# Side-chain requirements for a minibinder against a bacterial TsaA-like protein

## The strand and loop surface

The site on this bacterial TsaA-like domain-containing protein posed a mixed chemical problem. A glycine-rich loop offered exposed backbone but few side chains to grip, while the neighbouring strands interspersed aliphatic groups with polar residues and charges of both signs. A helical minibinder of 93 residues had to complement both surfaces at once.

Target sequence: MTEIKLKSIGFAKNQEAKHVGGWAGVVTDLVIEKPYEDALLGLNDYSHLIVIYWMHEVNKCELRHVPQGKVGVVPEVGIFACRCTHRPNPIGVSTVKILEIQDNIITVQGLDVINNTPIVDIKPYTPQYDAISEAKVPDWVNKLDY

Starting binder sequence: GLFEDFERDERGRYIVENLSPEQIEEAFEEMLEELEENGEESELFQELQYEFGQIMSDVDRQPDAISEEDREYLYSLQRRILRVRRAVRRANQ

Computed backbone of the complex, before any changes:
Amino acid sequence: MTEIKLKSIGFAKNQEAKHVGGWAGVVTDLVIEKPYEDALLGLNDYSHLIVIYWMHEVNKCELRHVPQGKVGVVPEVGIFACRCTHRPNPIGVSTVKILEIQDNIITVQGLDVINNTPIVDIKPYTPQYDAISEAKVPDWVNKLDY
Amino acid sequence: GLFEDFERDERGRYIVENLSPEQIEEAFEEMLEELEENGEESELFQELQYEFGQIMSDVDRQPDAISEEDREYLYSLQRRILRVRRAVRRANQ
Repeated sequence: MTEIKLKSIGFAKNQEAKHVGGWAGVVTDLVIEKPYEDALLGLNDYSHLIVIYWMHEVNKCELRHVPQGKVGVVPEVGIFACRCTHRPNPIGVSTVKILEIQDNIITVQGLDVINNTPIVDIKPYTPQYDAISEAKVPDWVNKLDY
Repeated sequence: GLFEDFERDERGRYIVENLSPEQIEEAFEEMLEELEENGEESELFQELQYEFGQIMSDVDRQPDAISEEDREYLYSLQRRILRVRRAVRRANQ
């Protein structure tokens, strides 16, 4: 298998407190490494950001499992047919609201990651690339917690 | 806590149309005081920020639950918190 080497471009900083209502309201700072600060130019004109991160504390892989542990409600599927964490490369992808950008710090809302999660890449969310209004999903996807 | 009296649905989401402006303002002012006095590492500030963020997320999900004027007021509070946080950070450098 081909090996790929990546460098993080920054890390997430937030409070790891229990969140009864989930992660939707969590405010997180993405602390971008100083050498990459100039790459943030123009990003403040966007409302949403795609964050690509490494779930660095994940240390196992399950090629098949029941999403969100909802046994009896959703079927067992392959890891590539869901967005769960126990995957060959524990890469996460989330679209989040940008609250502000100051220097090398992007403050976002709704990022479901633990404190100090390495950031691999960021891209602006654009409907032209990222939205497909006629997309279809299996019915069980609608039974997941979002 | 300041947010525990706010009504929630069966999934724990805030019922946005029932938000009291007076309670929101009171909770917000305590957030600002805590941020200015004890900084953003304060556990109380972090708890208040989390709950306010949940309210803002629920507001975003329910665009017709409150008037546009009330929604913009809530957004203005969110911007004000971030401005104060920047000021606190500069003062600590």

Initially, binder helix 2 lay along the target loop from H19 to V26, and helix 3 crossed the strands, presenting arginines to target D29 and E100. Each variant was built from and compared with the best design so far, called the template. All structures and binding effects were computed, and would need to be confirmed by experiment.

## Helix 2 and the glycine-rich loop

The first variant, E47R with Q54M, was predicted to improve binding. Binder Q54 had touched target G25 and hydrogen-bonded to its backbone; methionine gave up that bond but lay against both A24 and G25. A flexible, nonpolar chain plausibly suited this shallow surface. Binder position 47 made no lasting contact in either form, although its charge reversal may have contributed. Both swaps entered the template.

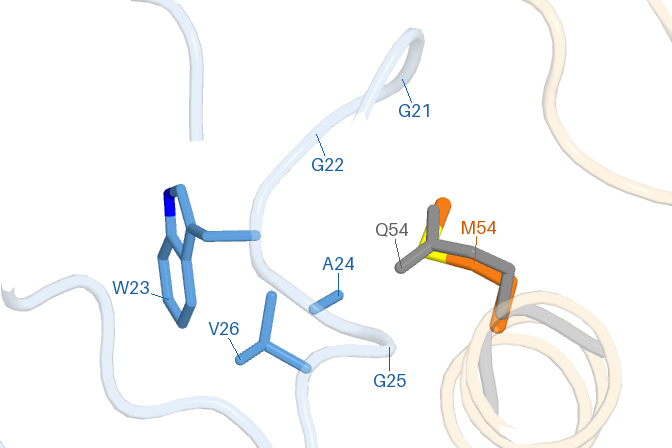
Q54M beside target G21 to V26, with the old side chain in gray, the new one in orange and target residues in blue. These views use one predicted model apiece and draw its polar contacts as dashes; a bond that most other predictions lack is treated as absent in the text.

Predicted affinity decreased when Y50L was paired with G53Y. Binder Y50 had covered target H19, G21, G25 and V26 and hydrogen-bonded to the G22 backbone, whereas leucine lost both that bond and G21. The new Y53 reached target G25, V27, L99 and Q109, but the hydrogen bonds from binder Q46 and Q78 disappeared. The added packing apparently did not repay the polar losses.

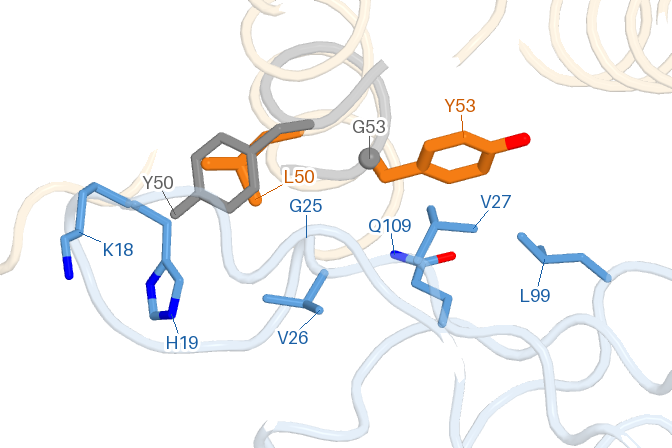
Y50L and G53Y among target H19, G25, V26, V27, L99 and Q109.

The combination of Q46S, Y50I and M54L was predicted to be deleterious. Serine stayed against target Q15 without the hydrogen bond that glutamine had made, and isoleucine only grazed the loop that tyrosine had covered. Binder L54 exchanged target A24 for G22, and binder S57 also lost A24. Together, these changes suggested a general loosening of helix 2.

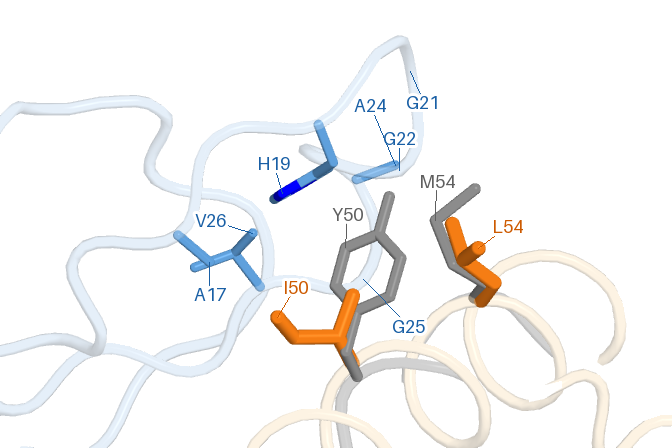
Y50I and M54L along the target loop, including H19, G22, A24 and G25.

With Q46L and I81V, the modelled interface improved. Leucine remained against target Q15 without glutamine's hydrogen bond, so that bond appeared dispensable, perhaps because exposed amides are readily satisfied by water. Binder position 81 had no persistent target partner before or after. The contacts did not clearly explain the gain, and both swaps were carried forward.

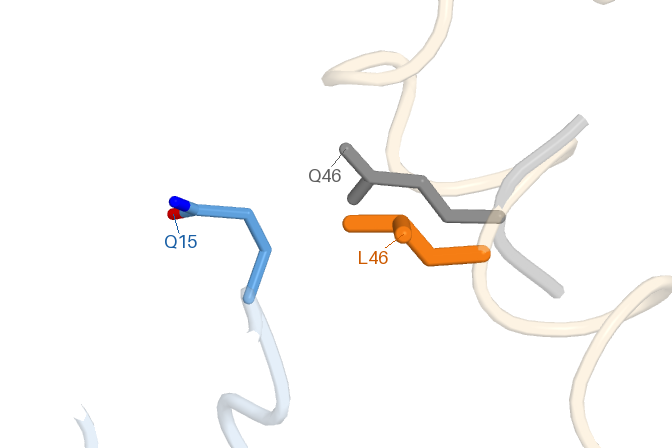
Q46L next to target Q15.

Introducing Q49W and M54L made the modelled interaction much weaker. In the template, binder Q49 rested on target V27, and M54 on target A24 and G25. The variant could not be placed reliably, so its contacts were unknown. An indole may have been too large for the space over V27, but the accompanying loss of methionine prevented a firm assignment.

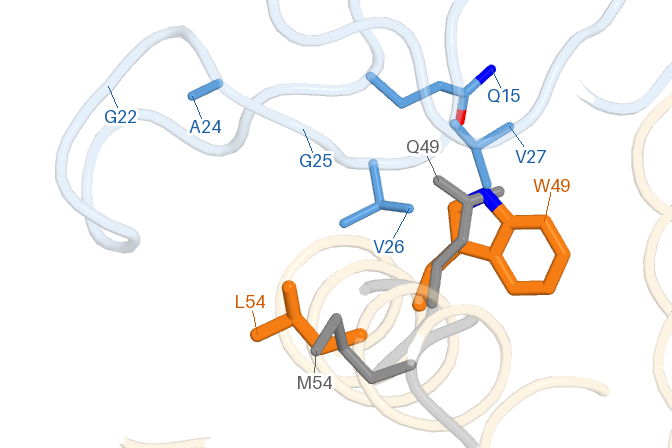
Q49W and M54L with target Q15, A24, G25 and V27.

## Helix 3 and the charged strands

A variant carrying M54L, Q78F and R86F was predicted to impair binding. Binder F78 met target L99 in place of a hydrogen bond to Q109, and binder F86 lay on target Q102 and I105 in place of a salt bridge to E100. Helix 3 gained further packing, but L54 only brushed the target loop. The new nonpolar contacts may have been insufficient to offset losses on both helices.

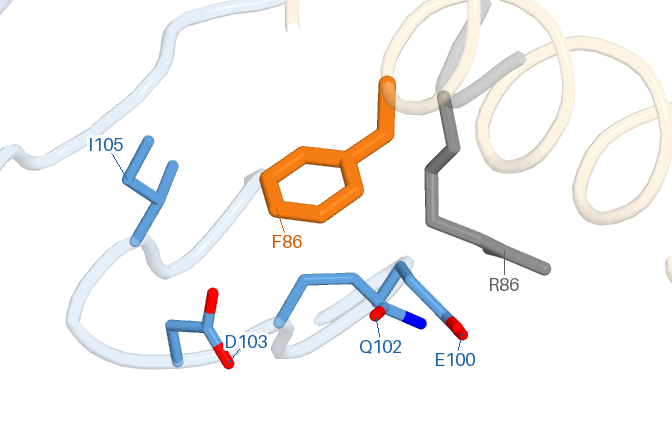
R86F near target E100, Q102, D103 and I105.

The conservative pair Q78N and R85K caused a large decrease in predicted affinity. Binder Q78 had hydrogen-bonded to target Q109, while R85 had bridged target D29 and E100 and hydrogen-bonded to T107. No dependable binding geometry emerged for the variant. Since charge was preserved, the likelier causes were shorter reach or the loss of the guanidinium group, which can engage several partners at once.

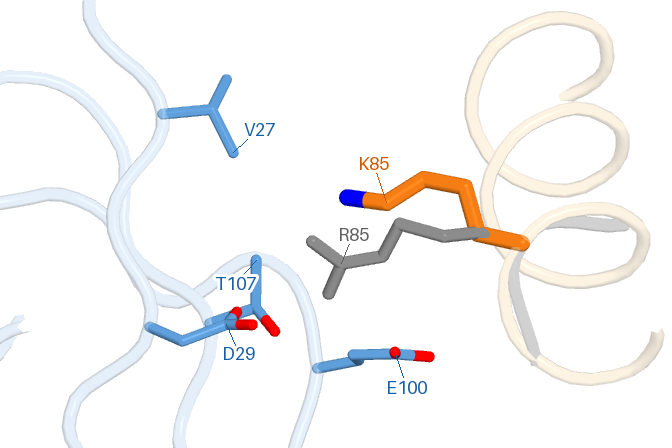
R85K laid onto the template's pose, with target V27, D29, E100 and T107.

## Contacts across both helices

When Y50L was combined with G53V, the modelled interface deteriorated sharply. These swaps removed the tyrosine that spanned the target loop and added a branched side chain where the binder backbone hydrogen-bonded to target Q109. The resulting complex was too uncertain to interpret. Because Y50L had also accompanied G53Y, with a smaller penalty on an earlier template, valine may have been especially awkward at this close approach.

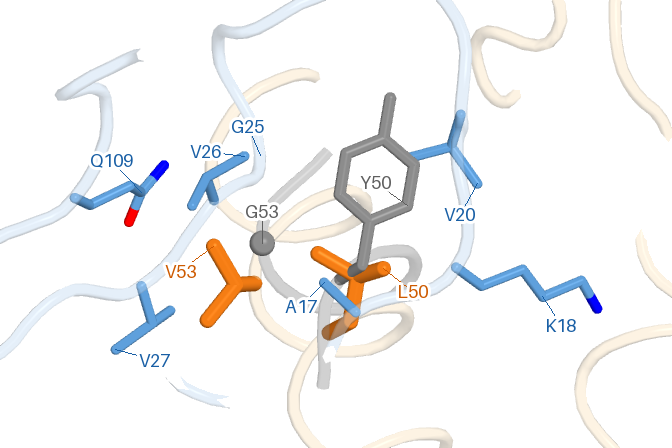
Y50L and G53V with target residues including G25, V26, V27 and Q109.

Together, L46F, G53E and R86V were predicted to be strongly deleterious. The original residues had contacted target Q15, Q109 and the E100/Q102 pair, respectively, and their replacements could not be located with confidence. Loss of the E100 salt bridge or crowding by phenylalanine could have contributed, as could a carboxylate at a position where glycine had let the backbone approach the target.

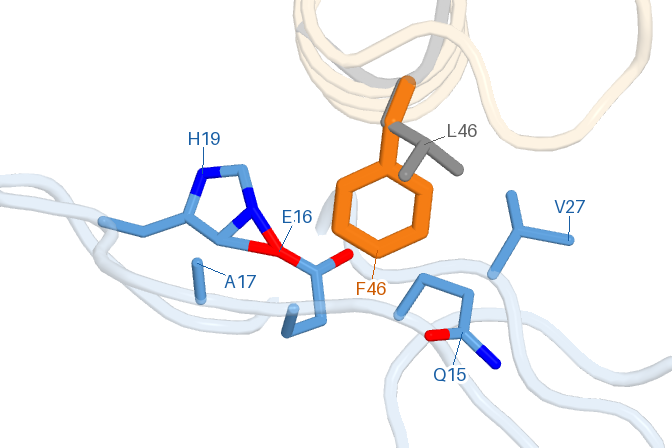
L46F laid onto the template's pose, near target Q15, E16, A17, H19 and V27.

Predicted affinity fell steeply with R85Y and R86H. The two binder arginines had supplied salt bridges to the acidic patch formed by target D29 and E100, and the variant had no credible bound arrangement. Tyrosine is neutral and histidine mostly so at physiological pH, so the pair probably removed much of the charge complementarity.

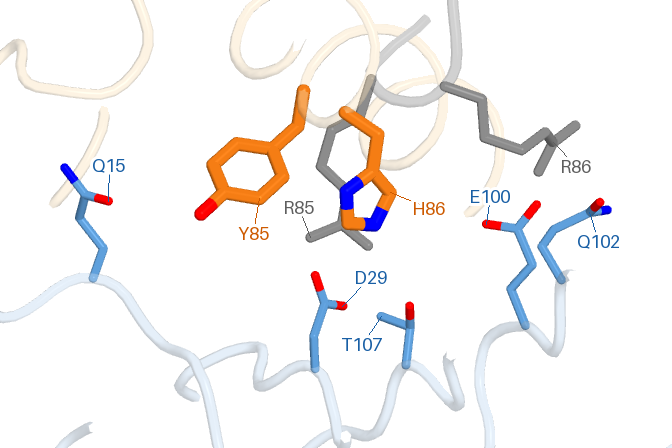
R85Y and R86H with target Q15, D29, E100, Q102 and T107.

The swaps M54I and S57T weakened the modelled interaction. Threonine preserved serine's contact with target A24 and added hydrogen bonds to its backbone and to target Q109. Isoleucine, however, merely skimmed target V20 and G25, where methionine had rested on A24 and G25. As with leucine, a branched chain seemed less able to follow the loop, although the swap was not tested alone.

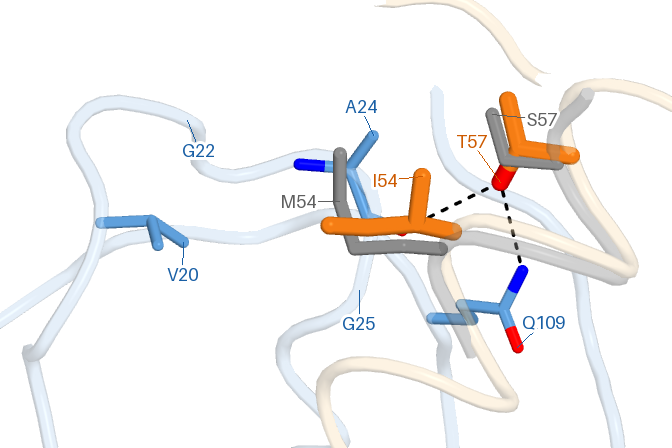
M54I and S57T beside target V20, G22, A24, G25 and Q109.

## The basic edge and the acidic patch

Pairing A27I with Y75E was predicted to be beneficial. Binder Y75 had scarcely reached target K97, whereas glutamate formed a salt bridge with it. Elsewhere, binder Y50 gained a hydrogen bond to the target G21 backbone, and binder Q78 and L82 gained contacts with target L99 and T107, respectively. The charge pair offered the simplest explanation, but I27 in helix 1, which had no stable target contact, may have acted through the binder's fold. Both swaps joined the template.

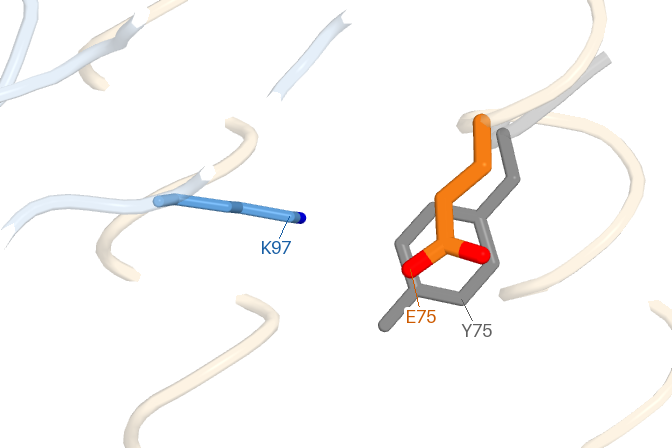
Y75E opposite target K97.

The variant with L46Q and R85Y was predicted to impair binding severely. Binder L46 had lain against target Q15 and A17, and R85 had engaged target D29 and T107; the new contacts could not be established. Glutamine at position 46 had been compatible with a defined interface in earlier templates, which made loss of the arginine the more probable cause.

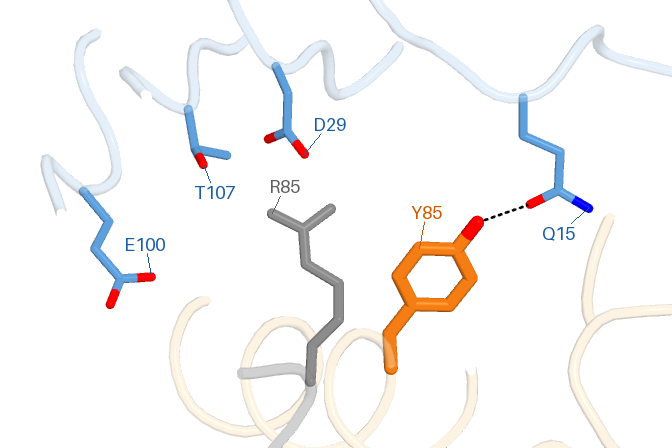
R85Y with target Q15, D29, E100 and T107.

With R61I and R85Q, the modelled interaction became far weaker. Binder R61 had made only glancing contact with target A24 and Y146, whereas R85 had held a salt bridge to target D29. Again no trustworthy placement was found. Glutamine can donate hydrogen bonds but lacks arginine's charge and length, so polarity alone appeared insufficient at position 85.

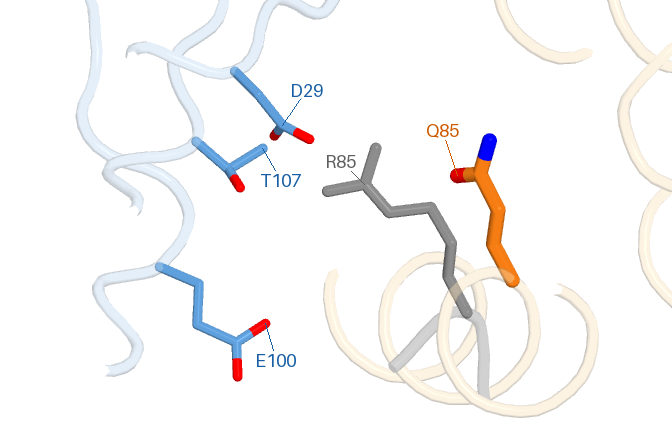
R85Q with target D29, E100 and T107.

## Packing over the loop and strands

Combining Y50G with R79Q greatly decreased predicted affinity. Binder Y50 had covered target H19, G22, G25 and V26 and hydrogen-bonded to the G21 and G22 backbone; glycine retained only a marginal contact with G25. Binder Q79 found the target L99 backbone, where arginine had lacked a steady partner, but binder E75 lost target K97 and binder L82 lost target T107. Removing the ring probably released the loop, and glycine may also have destabilised the helix.

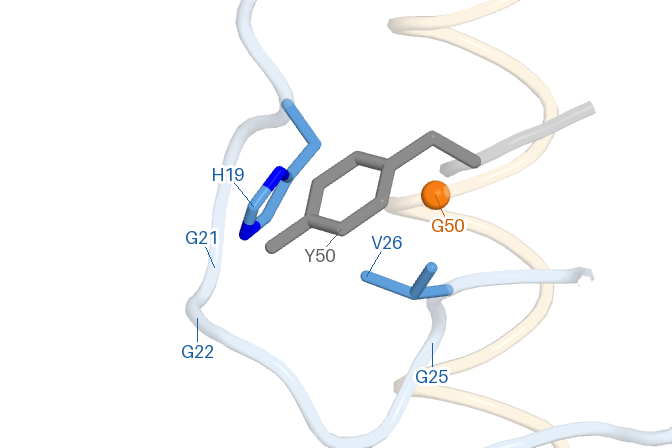
Y50G beside target H19, G21, G22, G25 and V26.

Predicted affinity increased with R61Q, L82V and R86Y. Tyrosine gave up the salt bridge to target E100 but kept contact with E100 and Q102, reached I105 and hydrogen-bonded to T107. Binder R83 now formed a salt bridge to target E100, which may have made the exchange affordable. Binder V82 retained leucine's contacts with target L99, E100 and T107, while Q61 had no regular partner. The individual contributions were not separated, and all three swaps were kept.

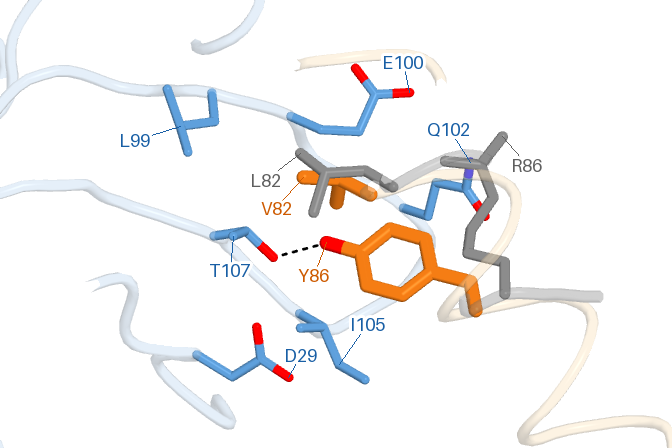
L82V and R86Y over target D29, L99, E100, Q102, I105 and T107.

## The assembled interface

This last variant was the best overall, with a predicted affinity far above that of the starting binder and a confidently modelled interface. It carried A27I, Q46L, E47R, Q54M, R61Q, Y75E, I81V, L82V and R86Y.

Final binder sequence: GLFEDFERDERGRYIVENLSPEQIEEIFEEMLEELEENGEESELFLRLQYEFGMIMSDVDQQPDAISEEDREYLESLQRRVVRVRYAVRRANQ

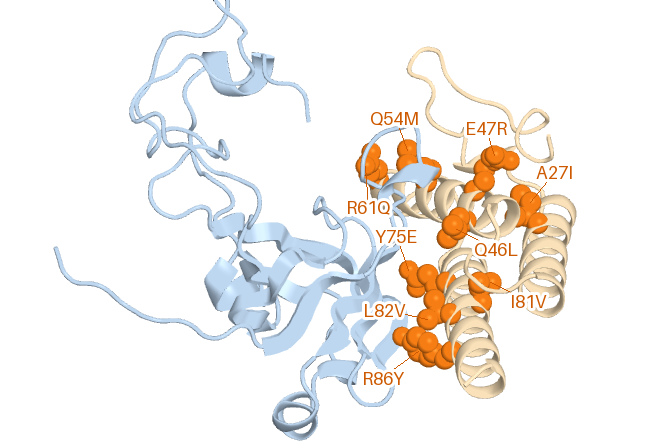
The final complex, with the target in pale blue, the binder in pale orange and side chains that differ from the start as orange spheres.

On binder helix 2, the predictions favored tyrosine at position 50 to cover the loop and bond to its backbone, glycine at 53 for close approach, and flexible methionine at 54. Leucine at 46 and glutamine at 49 extended this face over target Q15 and V27. Variants with aliphatic residues or glycine at 50, larger residues at 53, branched ones at 54 or tryptophan at 49 were all disfavored.

Over the strands, the predictions favored matched charges: binder R85 and R89 against target D29, R83 against target E100, and D60 and E75 against target K97. Between these lay binder Q78, bonded to target Q109, an aliphatic residue at 82, and a tyrosine at 86 that combined packing with a hydrogen bond. Because swaps always came in groups, these preferences remained inferences, but the most consistent was to preserve binder Y50 and R85, since every variant that replaced either had lower predicted affinity.